Biochemist: The target is a bacterial thioesterase: MNNEEMKAYLQSIIARTPFAASLGAEVLSISPGNVELCIPVVPEKVHQHHGFVHGAVIGFVADSACAWAAGSVAGDVVTSEYKLNLLAPATGEKIIGVGSVIKASSRSVVSKAEIYSERANERKLVAFAVATIMKVETK

The starting binder is a nanobody, numbered sequentially along its chain: EVQLVESGGGLVQAGGSLRLSCAASGSIGSSDVIGWYRQAPGKQRVVVASIWVDGIAWYSNSVKGRFTISRDNAKNTVYLQMNSLKPEDTAVYYCWLVNRRRESYWGQGTQVTVSS

Folding the sequences together gives this model.
């Protein structure tokens, strides 16, 4: 599967994933061990009561970036754990998740994610995550 | 092993409609996705739409609202209804299937030409 085929496949998976689809998640790019995804900021869907993007939405981006980067090299995967550091309020028009594989092992993958808030094509780092992603046995 | 055979391409005036068909040999699995790519002259092949066995579909922004992907389980066939066609829709359209093992299968393509 080349990168464009993998991107199309992941877009199809997002369409079948109600939470991801409801947030308008899109794949911007994917290659072996790397993914870039985005969601649009629709305030009535994603803001918390102070007018910033809810931390749980940032968590979705972080988890998805880590897992999808891992899945690009490991097949079917599930998140075992992740740690999220919220670094700044997310005030832009898009949330961008940049996921990459740190180490792929026989049963697991360690991935990182950098999460940006984007306004007028300028990105500000708003969160960082490291995750342990487990491989799912294929029958 | 899956073989995909496209049909329904042709020449159409701008604003017109065409329906593409993709007949699959063998069964489409419950975890398979099937869809359509297109390749315009001088451009890279890009995804247009996809559909799962349960009918959940995805559309690229360039065709959303104009194209509809559907399936007929009795005929093992996937369709692309293309309405409000524009000259920029001119391309070779390819049927594409990916199974749960991430193995891709391609049809040979069918030409769609939209004249102004």
């Amino acid at each position: 599967m080349n990168n464009e085929e993998m991107k199309a496949y992941l877009q199809s998976i997002i369409a079948r994933t109600p939470f991801a689809a409801s947030l308008g998640a899109e794949v911007l790019s994917i290659s072996p061990g790397n993914v870039e995804l985005c969601i649009p900021v629709v305030p009535e869907k994603v803001h918390q009561h102070h007018g910033f993007v809810h931390g749980a939405v940032i968590g979705f981006v972080a988890d998805s970036a880590c897992a999808w980067a891992a899945g690009s090299v490991a097949g079917d995967v599930v998140t075992s754990e992740y740690k999220l550091n919220l670094l700044a309020p997310a005030t832009g028009e898009k949330i961008i998740g940049v996921g990459s594989v740190i180490k792929a092992s026989s049963r697991s993958v360690v991935s990182k994610a950098e999460i940006y808030s984007e306004r007028a094509n300028e990105r500000k780092l708003v969160a960082f995550a490291v995750a342990t992603i487990m491989k799912v046995e294929t029958k | 092993e899956v073989q995909l055979v496209e049909s329904g391409g042709g020449l159409v005036q701008a604003g017109g409609s065409l329906r593409l068909s993709c007949a699959a040999s063998g069964s489409i699995g419950s975890s398979d996705v099937i869809g359509w790519y297109r390749q315009a002259p001088g451009k890279q092949r890009v995804v247009v739409a996809s559909i799962w066995v349960d009918g959940i579909a995805w559309y690229s922004n360039s065709v959303k609202g104009r194209f509809t992907i559907s399936r007929d389980n009795a005929k093992n066939t996937v369709y692309l209804q293309m309405n409000s066609l524009k000259p920029e829709d001119t391309a070779v359209y390819y049927c594409w299937l990916v199974n749960r093992r991430r193995e891709s299968y391609w049809g040979q393509g069918t030409q769609v030409t939209v004249s102004s």

Structural biologist: All structures and binding outcomes here are computed predictions, not assay measurements.

Biochemist: The first step is W96F in the binder's CDR3, where W96 rests against the target's A8 and Y9. Is the predicted effect on affinity positive, negative, or null?

Structural biologist: Strongly negative relative to the starting design, which remains our reference, the best so far. The variant has no reliable bound position. Phenylalanine is still aromatic, but is probably too small to cover this patch of target helix.

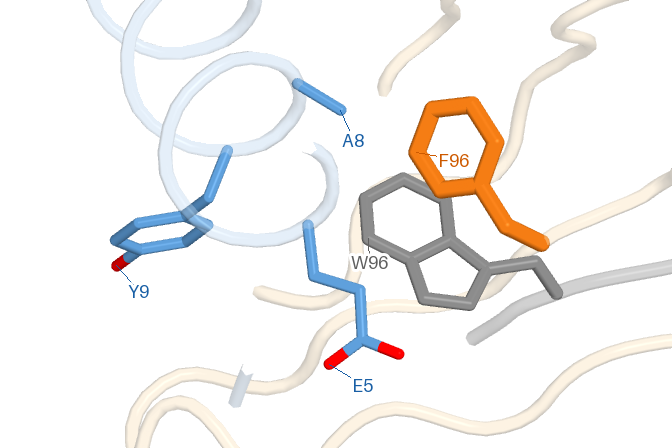
W96F beside target E5, A8 and Y9, with the old side chain gray, the new one orange and target residues blue. The close-ups each come from a single predicted structure, whose polar contacts are dashed; the discussion ignores those that don't recur across predictions.

Biochemist: In CDR2, W52 lies against target S12, I13 and R16 and hydrogen-bonds to the S12 backbone, while D54 forms a salt bridge with R16. W52D with D54Y: good idea or bad idea for binding?

Structural biologist: Bad idea; predicted binding drops sharply, and no convincing complex emerges. Aspartate probably cannot replace the broad surface of tryptophan, though either replacement could be responsible.

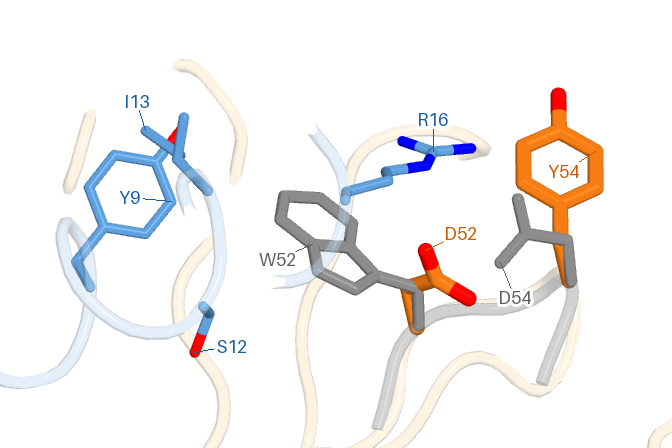
W52D and D54Y overlaid on the earlier pose, near target Y9, S12, I13 and R16.

Biochemist: S50 in CDR2 hydrogen-bonds to target S12, and N99 in CDR3 grazes target Y9. Does the S50E, N99Y variant bind less or more avidly than the reference?

Structural biologist: Far less avidly, by prediction, and its placement is uncertain. Both side chains grow, so crowding is plausible, but this step cannot separate their effects.

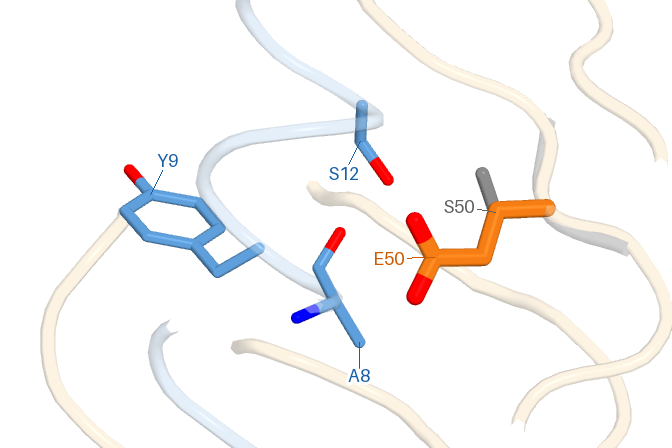
S50E overlaid on the earlier pose, near target A8, Y9 and S12.

Biochemist: G29 in CDR1 has no lasting target contact, and W58 in CDR2 leans on target Q11. Is the effect of G29S with W58Y positive, negative, or null?

Structural biologist: Positive for predicted affinity, so both enter the new reference. Y58 still meets Q11, and S29 gains no steady contact. Tyrosine may suit that polar neighbor while keeping a flat ring, or serine may restrain CDR1. Neither can be credited alone.

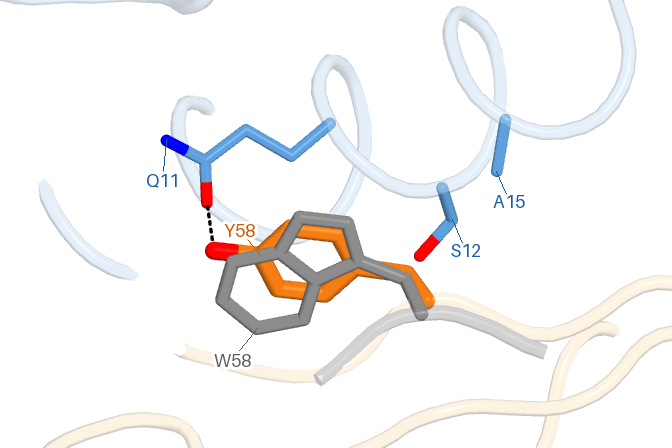
W58Y beside target Q11, S12 and A15.

Biochemist: Next come W52Q and R102E. W52 covers target S12, I13 and R16. R102 in CDR3 lies against target M1, Y9 and G75 and hydrogen-bonds to the G71 and G75 backbone. Good idea or bad?

Structural biologist: Bad idea; modelled binding falls steeply, leaving no dependable contacts. Arginine can donate hydrogen bonds to backbone carbonyls, which charged glutamate cannot. That loss, the missing tryptophan ring, or both may explain it.

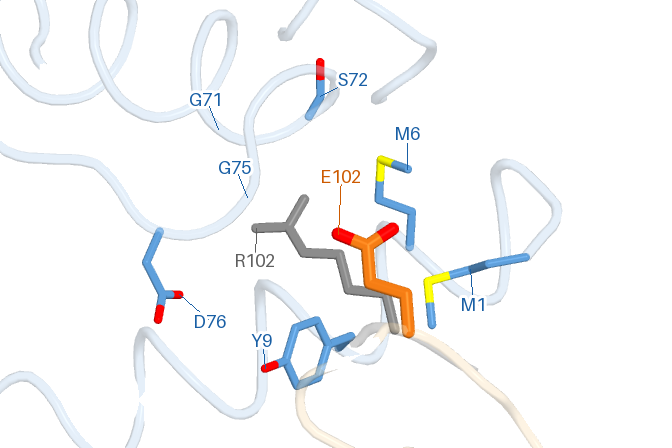
R102E overlaid on the earlier pose, with target residues including M1, Y9, G71, G75 and D76.

Biochemist: In the reference's CDR3, N99 brushes target Y9, while R100 touches target T138 and hydrogen-bonds to the K139 backbone. With N99W and R100H, does the nanobody bind less or more avidly?

Structural biologist: Much less avidly in the prediction, with no settled arrangement. Tryptophan may be too bulky here, or histidine too short to reach the end of the target chain.

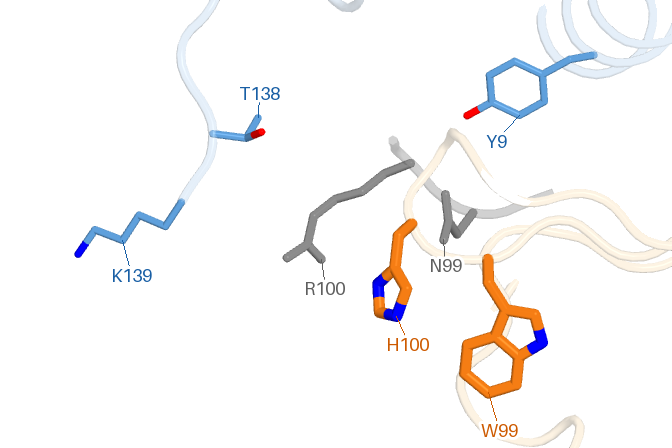
N99W and R100H beside target Y9, T138 and K139.

Biochemist: Now N99S with S104G, both in CDR3. N99 skims target Y9, and S104 hydrogen-bonds to target E5. Is the effect positive, negative, or null?

Structural biologist: Negative, with a large predicted loss and no trustworthy complex. Glycine removes the hydroxyl that bonds to E5 and may loosen the backbone, although N99S could also disturb the loop.

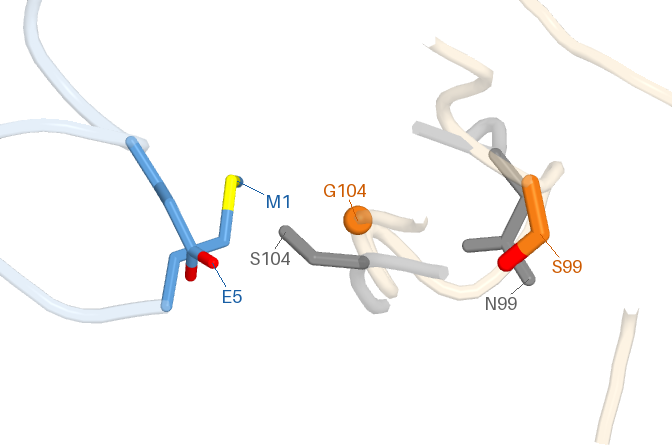
N99S and S104G with target M1 and E5.

Biochemist: V98 in CDR3 nestles against target M1 and Y9. V98L: good idea or bad idea?

Structural biologist: Bad idea; expected binding drops greatly, and the binder cannot be placed reliably. Both residues are hydrophobic, so shape is the likely issue. Leucine reaches farther and lacks valine's branch next to the backbone.

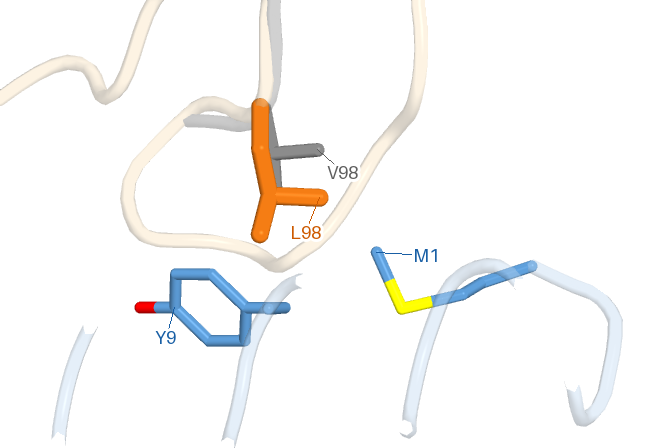
V98L overlaid on the earlier pose, near target M1 and Y9.

Biochemist: Take S50E alone, replacing the binder serine that bonds to target S12. Does that variant bind less or more avidly than the reference?

Structural biologist: Far less avidly, as computed, without a clear docking position. So S50E is damaging even without N99Y. It probably forces a longer, charged group into a tight space against the helix.

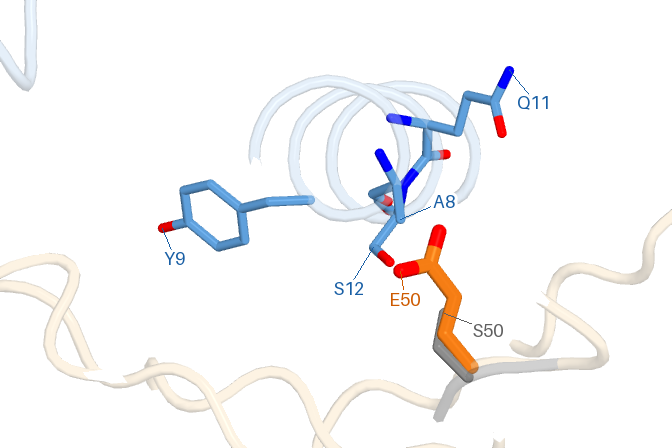
S50E overlaid on the earlier pose, near target A8, Y9, Q11 and S12.

Biochemist: In CDR2, V53 only grazes target R16, whereas D54 pairs with its charge. Is the effect of V53I with D54N positive, negative, or null?

Structural biologist: About null for predicted affinity, so the reference stays. Neither new residue holds a steady target contact. The salt bridge therefore seems dispensable, perhaps because water competes for those charges, unless V53I offsets its loss.

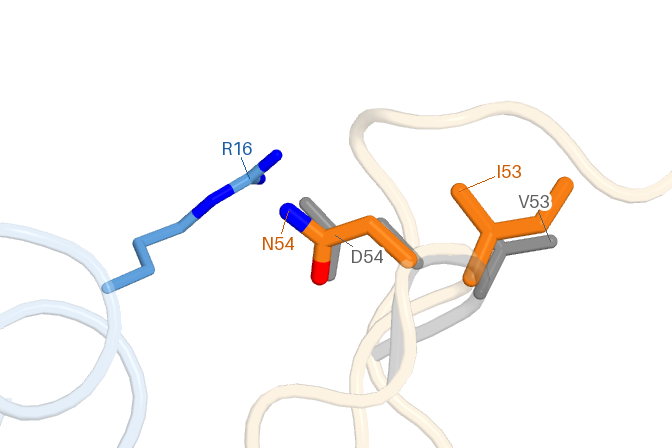
V53I and D54N with target R16.

Biochemist: Binder Y58 rests on target Q11, and binder R100 reaches target T138 and K139. Y58S with R100K: good idea or bad?

Structural biologist: Bad idea; predicted binding is much weaker, and the contacts are unresolved. Serine gives up the ring against Q11. Lysine keeps the charge but changes the hydrogen-bonding geometry, so either could matter.

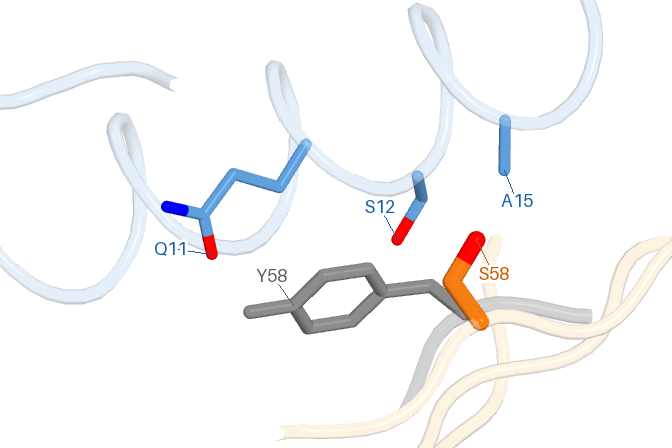
Y58S overlaid on the earlier pose, near target Q11, S12 and A15.

Biochemist: D54L and Y58N replace the binder's partners for target R16 and Q11, respectively. Does this variant bind less or more avidly?

Structural biologist: Much less avidly, the prediction says, with no credible bound arrangement. Since losing the salt bridge is tolerated in the V53I, D54N variant, I suspect the missing ring, though leucine at 54 may carry its own cost.

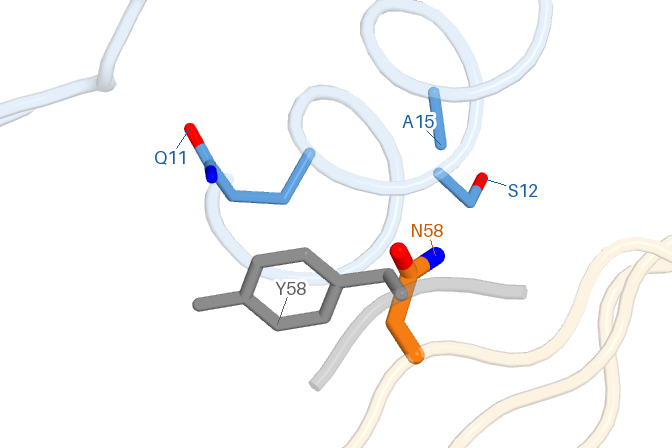
Y58N beside target Q11, S12 and A15.

Biochemist: Then Y58L with S104A, where the binder's tyrosine meets target Q11 and its serine bonds to target E5. Positive, negative, or null?

Structural biologist: Negative; computed affinity is far lower and the interface is ill defined. Leucine offers a hydrophobic surface but no flat face, and alanine lacks the hydroxyl for E5. Both losses are plausible causes.

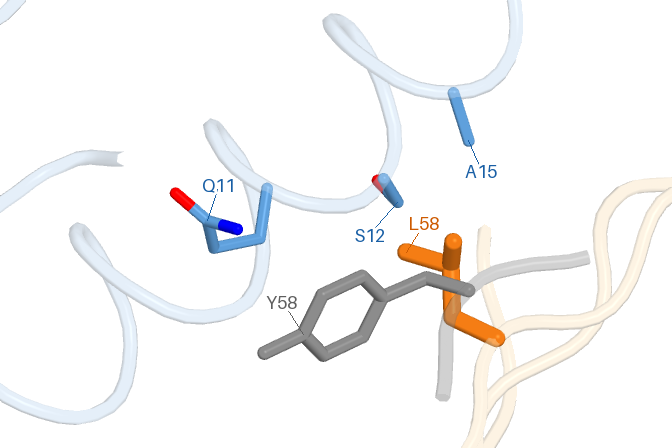
Y58L beside target Q11, S12 and A15.

Biochemist: What about Y58L with R100S, changing the binder's ring on target Q11 and its arginine on target T138 and K139? Good idea or bad?

Structural biologist: Bad idea; modelled binding drops heavily, again without a secure placement. Each nonaromatic residue tried at 58 accompanies a large loss. That suggests the ring matters, although a second replacement is always present.

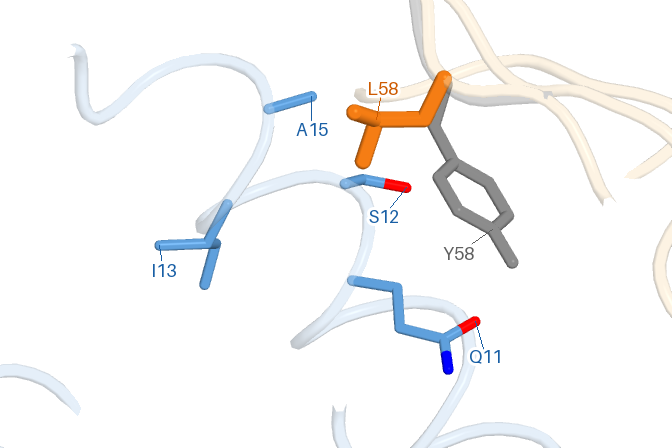
Y58L overlaid on the earlier pose, near target Q11, S12, I13 and A15.

Biochemist: W96F comes up again, now alongside the reference's S29 and Y58. W96 still sits on target A8 and Y9. Does the variant bind less or more avidly?

Structural biologist: Far less avidly by prediction, with no dependable complex. The same result in two backgrounds strengthens the inference that this patch needs tryptophan's larger ring system.

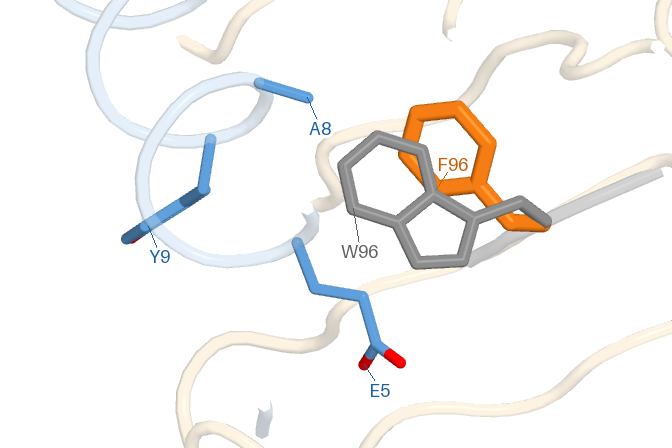
W96F overlaid on the earlier pose, near target E5, A8 and Y9.

Biochemist: S50Y, at the binder serine that hydrogen-bonds to target S12: good idea or bad idea?

Structural biologist: Bad idea; expected affinity plunges, and no new contacts can be trusted. Tyrosine retains a hydroxyl but carries it much farther out. Together with S50E, this points to a size limit.

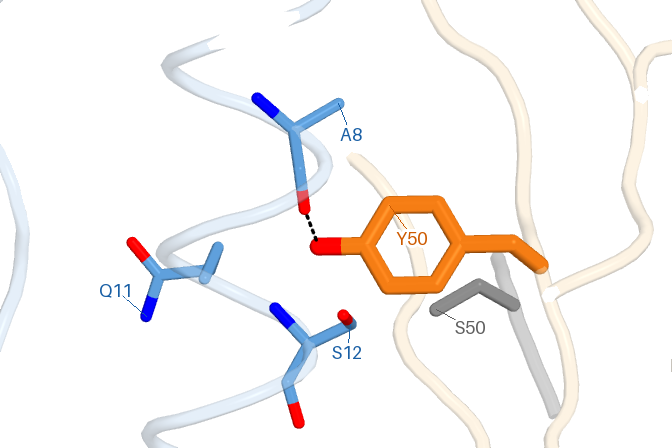
S50Y beside target A8, Q11 and S12.

Biochemist: Binder R100 contacts target T138 and K139, and binder S104 bonds to target E5. Is the effect of R100A with S104K positive, negative, or null?

Structural biologist: Strongly negative in the prediction, with the binding geometry left uncertain. Lysine complements E5 in charge but may be too long for a site that fits serine. Trimming R100 could contribute as well.

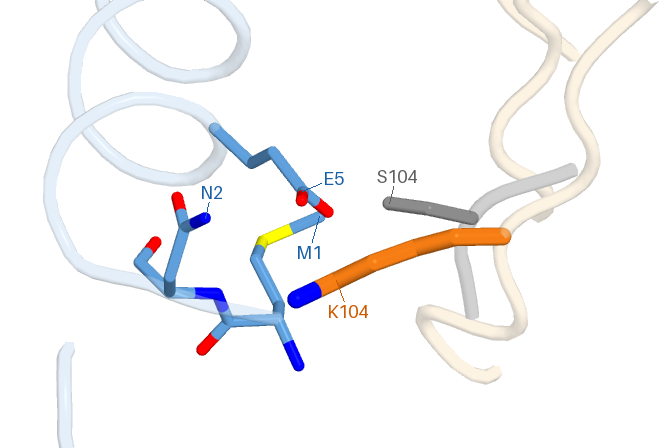
S104K overlaid on the earlier pose, near target M1, N2 and E5.

Biochemist: V53 in CDR2 makes only glancing contact with target R16. Does the V53N variant bind less or more avidly than the reference?

Structural biologist: More avidly, as predicted, and it becomes the reference. N53 has no steady target contact, so contacts at this position do not explain the gain. A polar residue might suit the solvent or the loop's shape better.

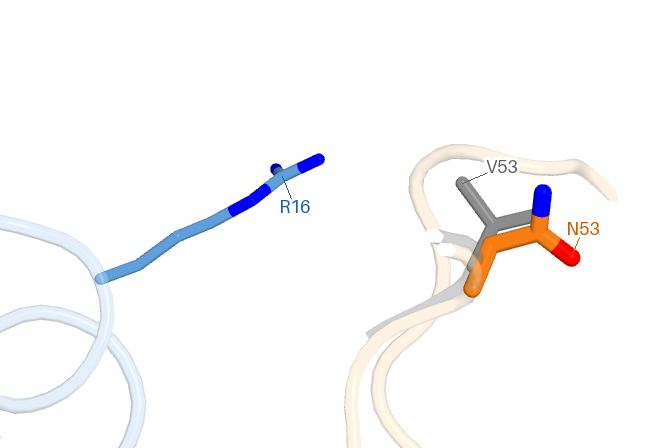
V53N with target R16.

Biochemist: Which design is best overall?

Structural biologist: The one carrying G29S, V53N and W58Y. It is predicted to bind far better than the start, with moderate confidence in its interface: EVQLVESGGGLVQAGGSLRLSCAASGSISSSDVIGWYRQAPGKQRVVVASIWNDGIAYYSNSVKGRFTISRDNAKNTVYLQMNSLKPEDTAVYYCWLVNRRRESYWGQGTQVTVSS

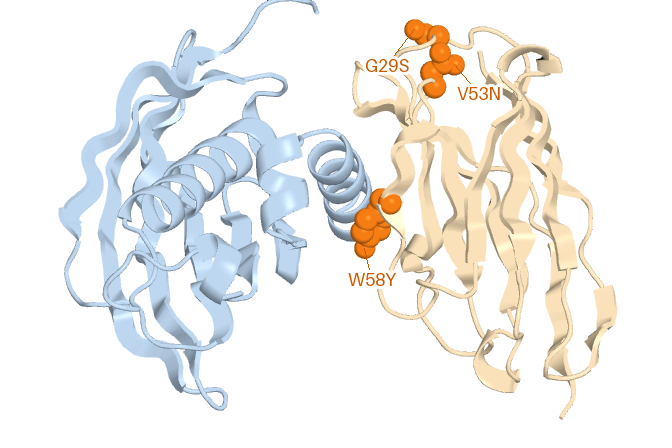
The final complex, with the target pale blue, the binder pale orange and the side chains changed by G29S, V53N and W58Y as orange spheres.

Biochemist: What does this target want from a binder?

Structural biologist: The predictions favor a close fit along the target's helix from E4 to R16, with aromatic binder residues covering it: W96 on A8 and Y9, W52 on S12, I13 and R16, and Y58 on Q11. Around them, the binder's V33 and V98 meet Y9, its Y37 and V47 meet A8, its I56 meets A15 and R16, and its W106 meets E5.

They also favor well-placed hydrogen bonds, from the binder's small S50 and S104 to target S12 and E5, from its Y37 to the E4 backbone, and from its long R102 to the G71 and G75 backbone.

Single replacements make the clearest case for keeping tryptophan at 96, valine at 98 and serine at 50. The evidence for 52, 58, 102 and 104 comes from paired changes. Pairs altering N99 or R100 also fare poorly, although neither is among the final design's main contacts. There appears to be more freedom at 29 and 53, where the best design has small polar residues, and at 54, whose salt bridge seems optional. For predicted affinity, avoid shrinking W96, lengthening 50 or 98, removing the rings at 52 and 58, or giving up a short hydrogen bond merely to add a complementary charge.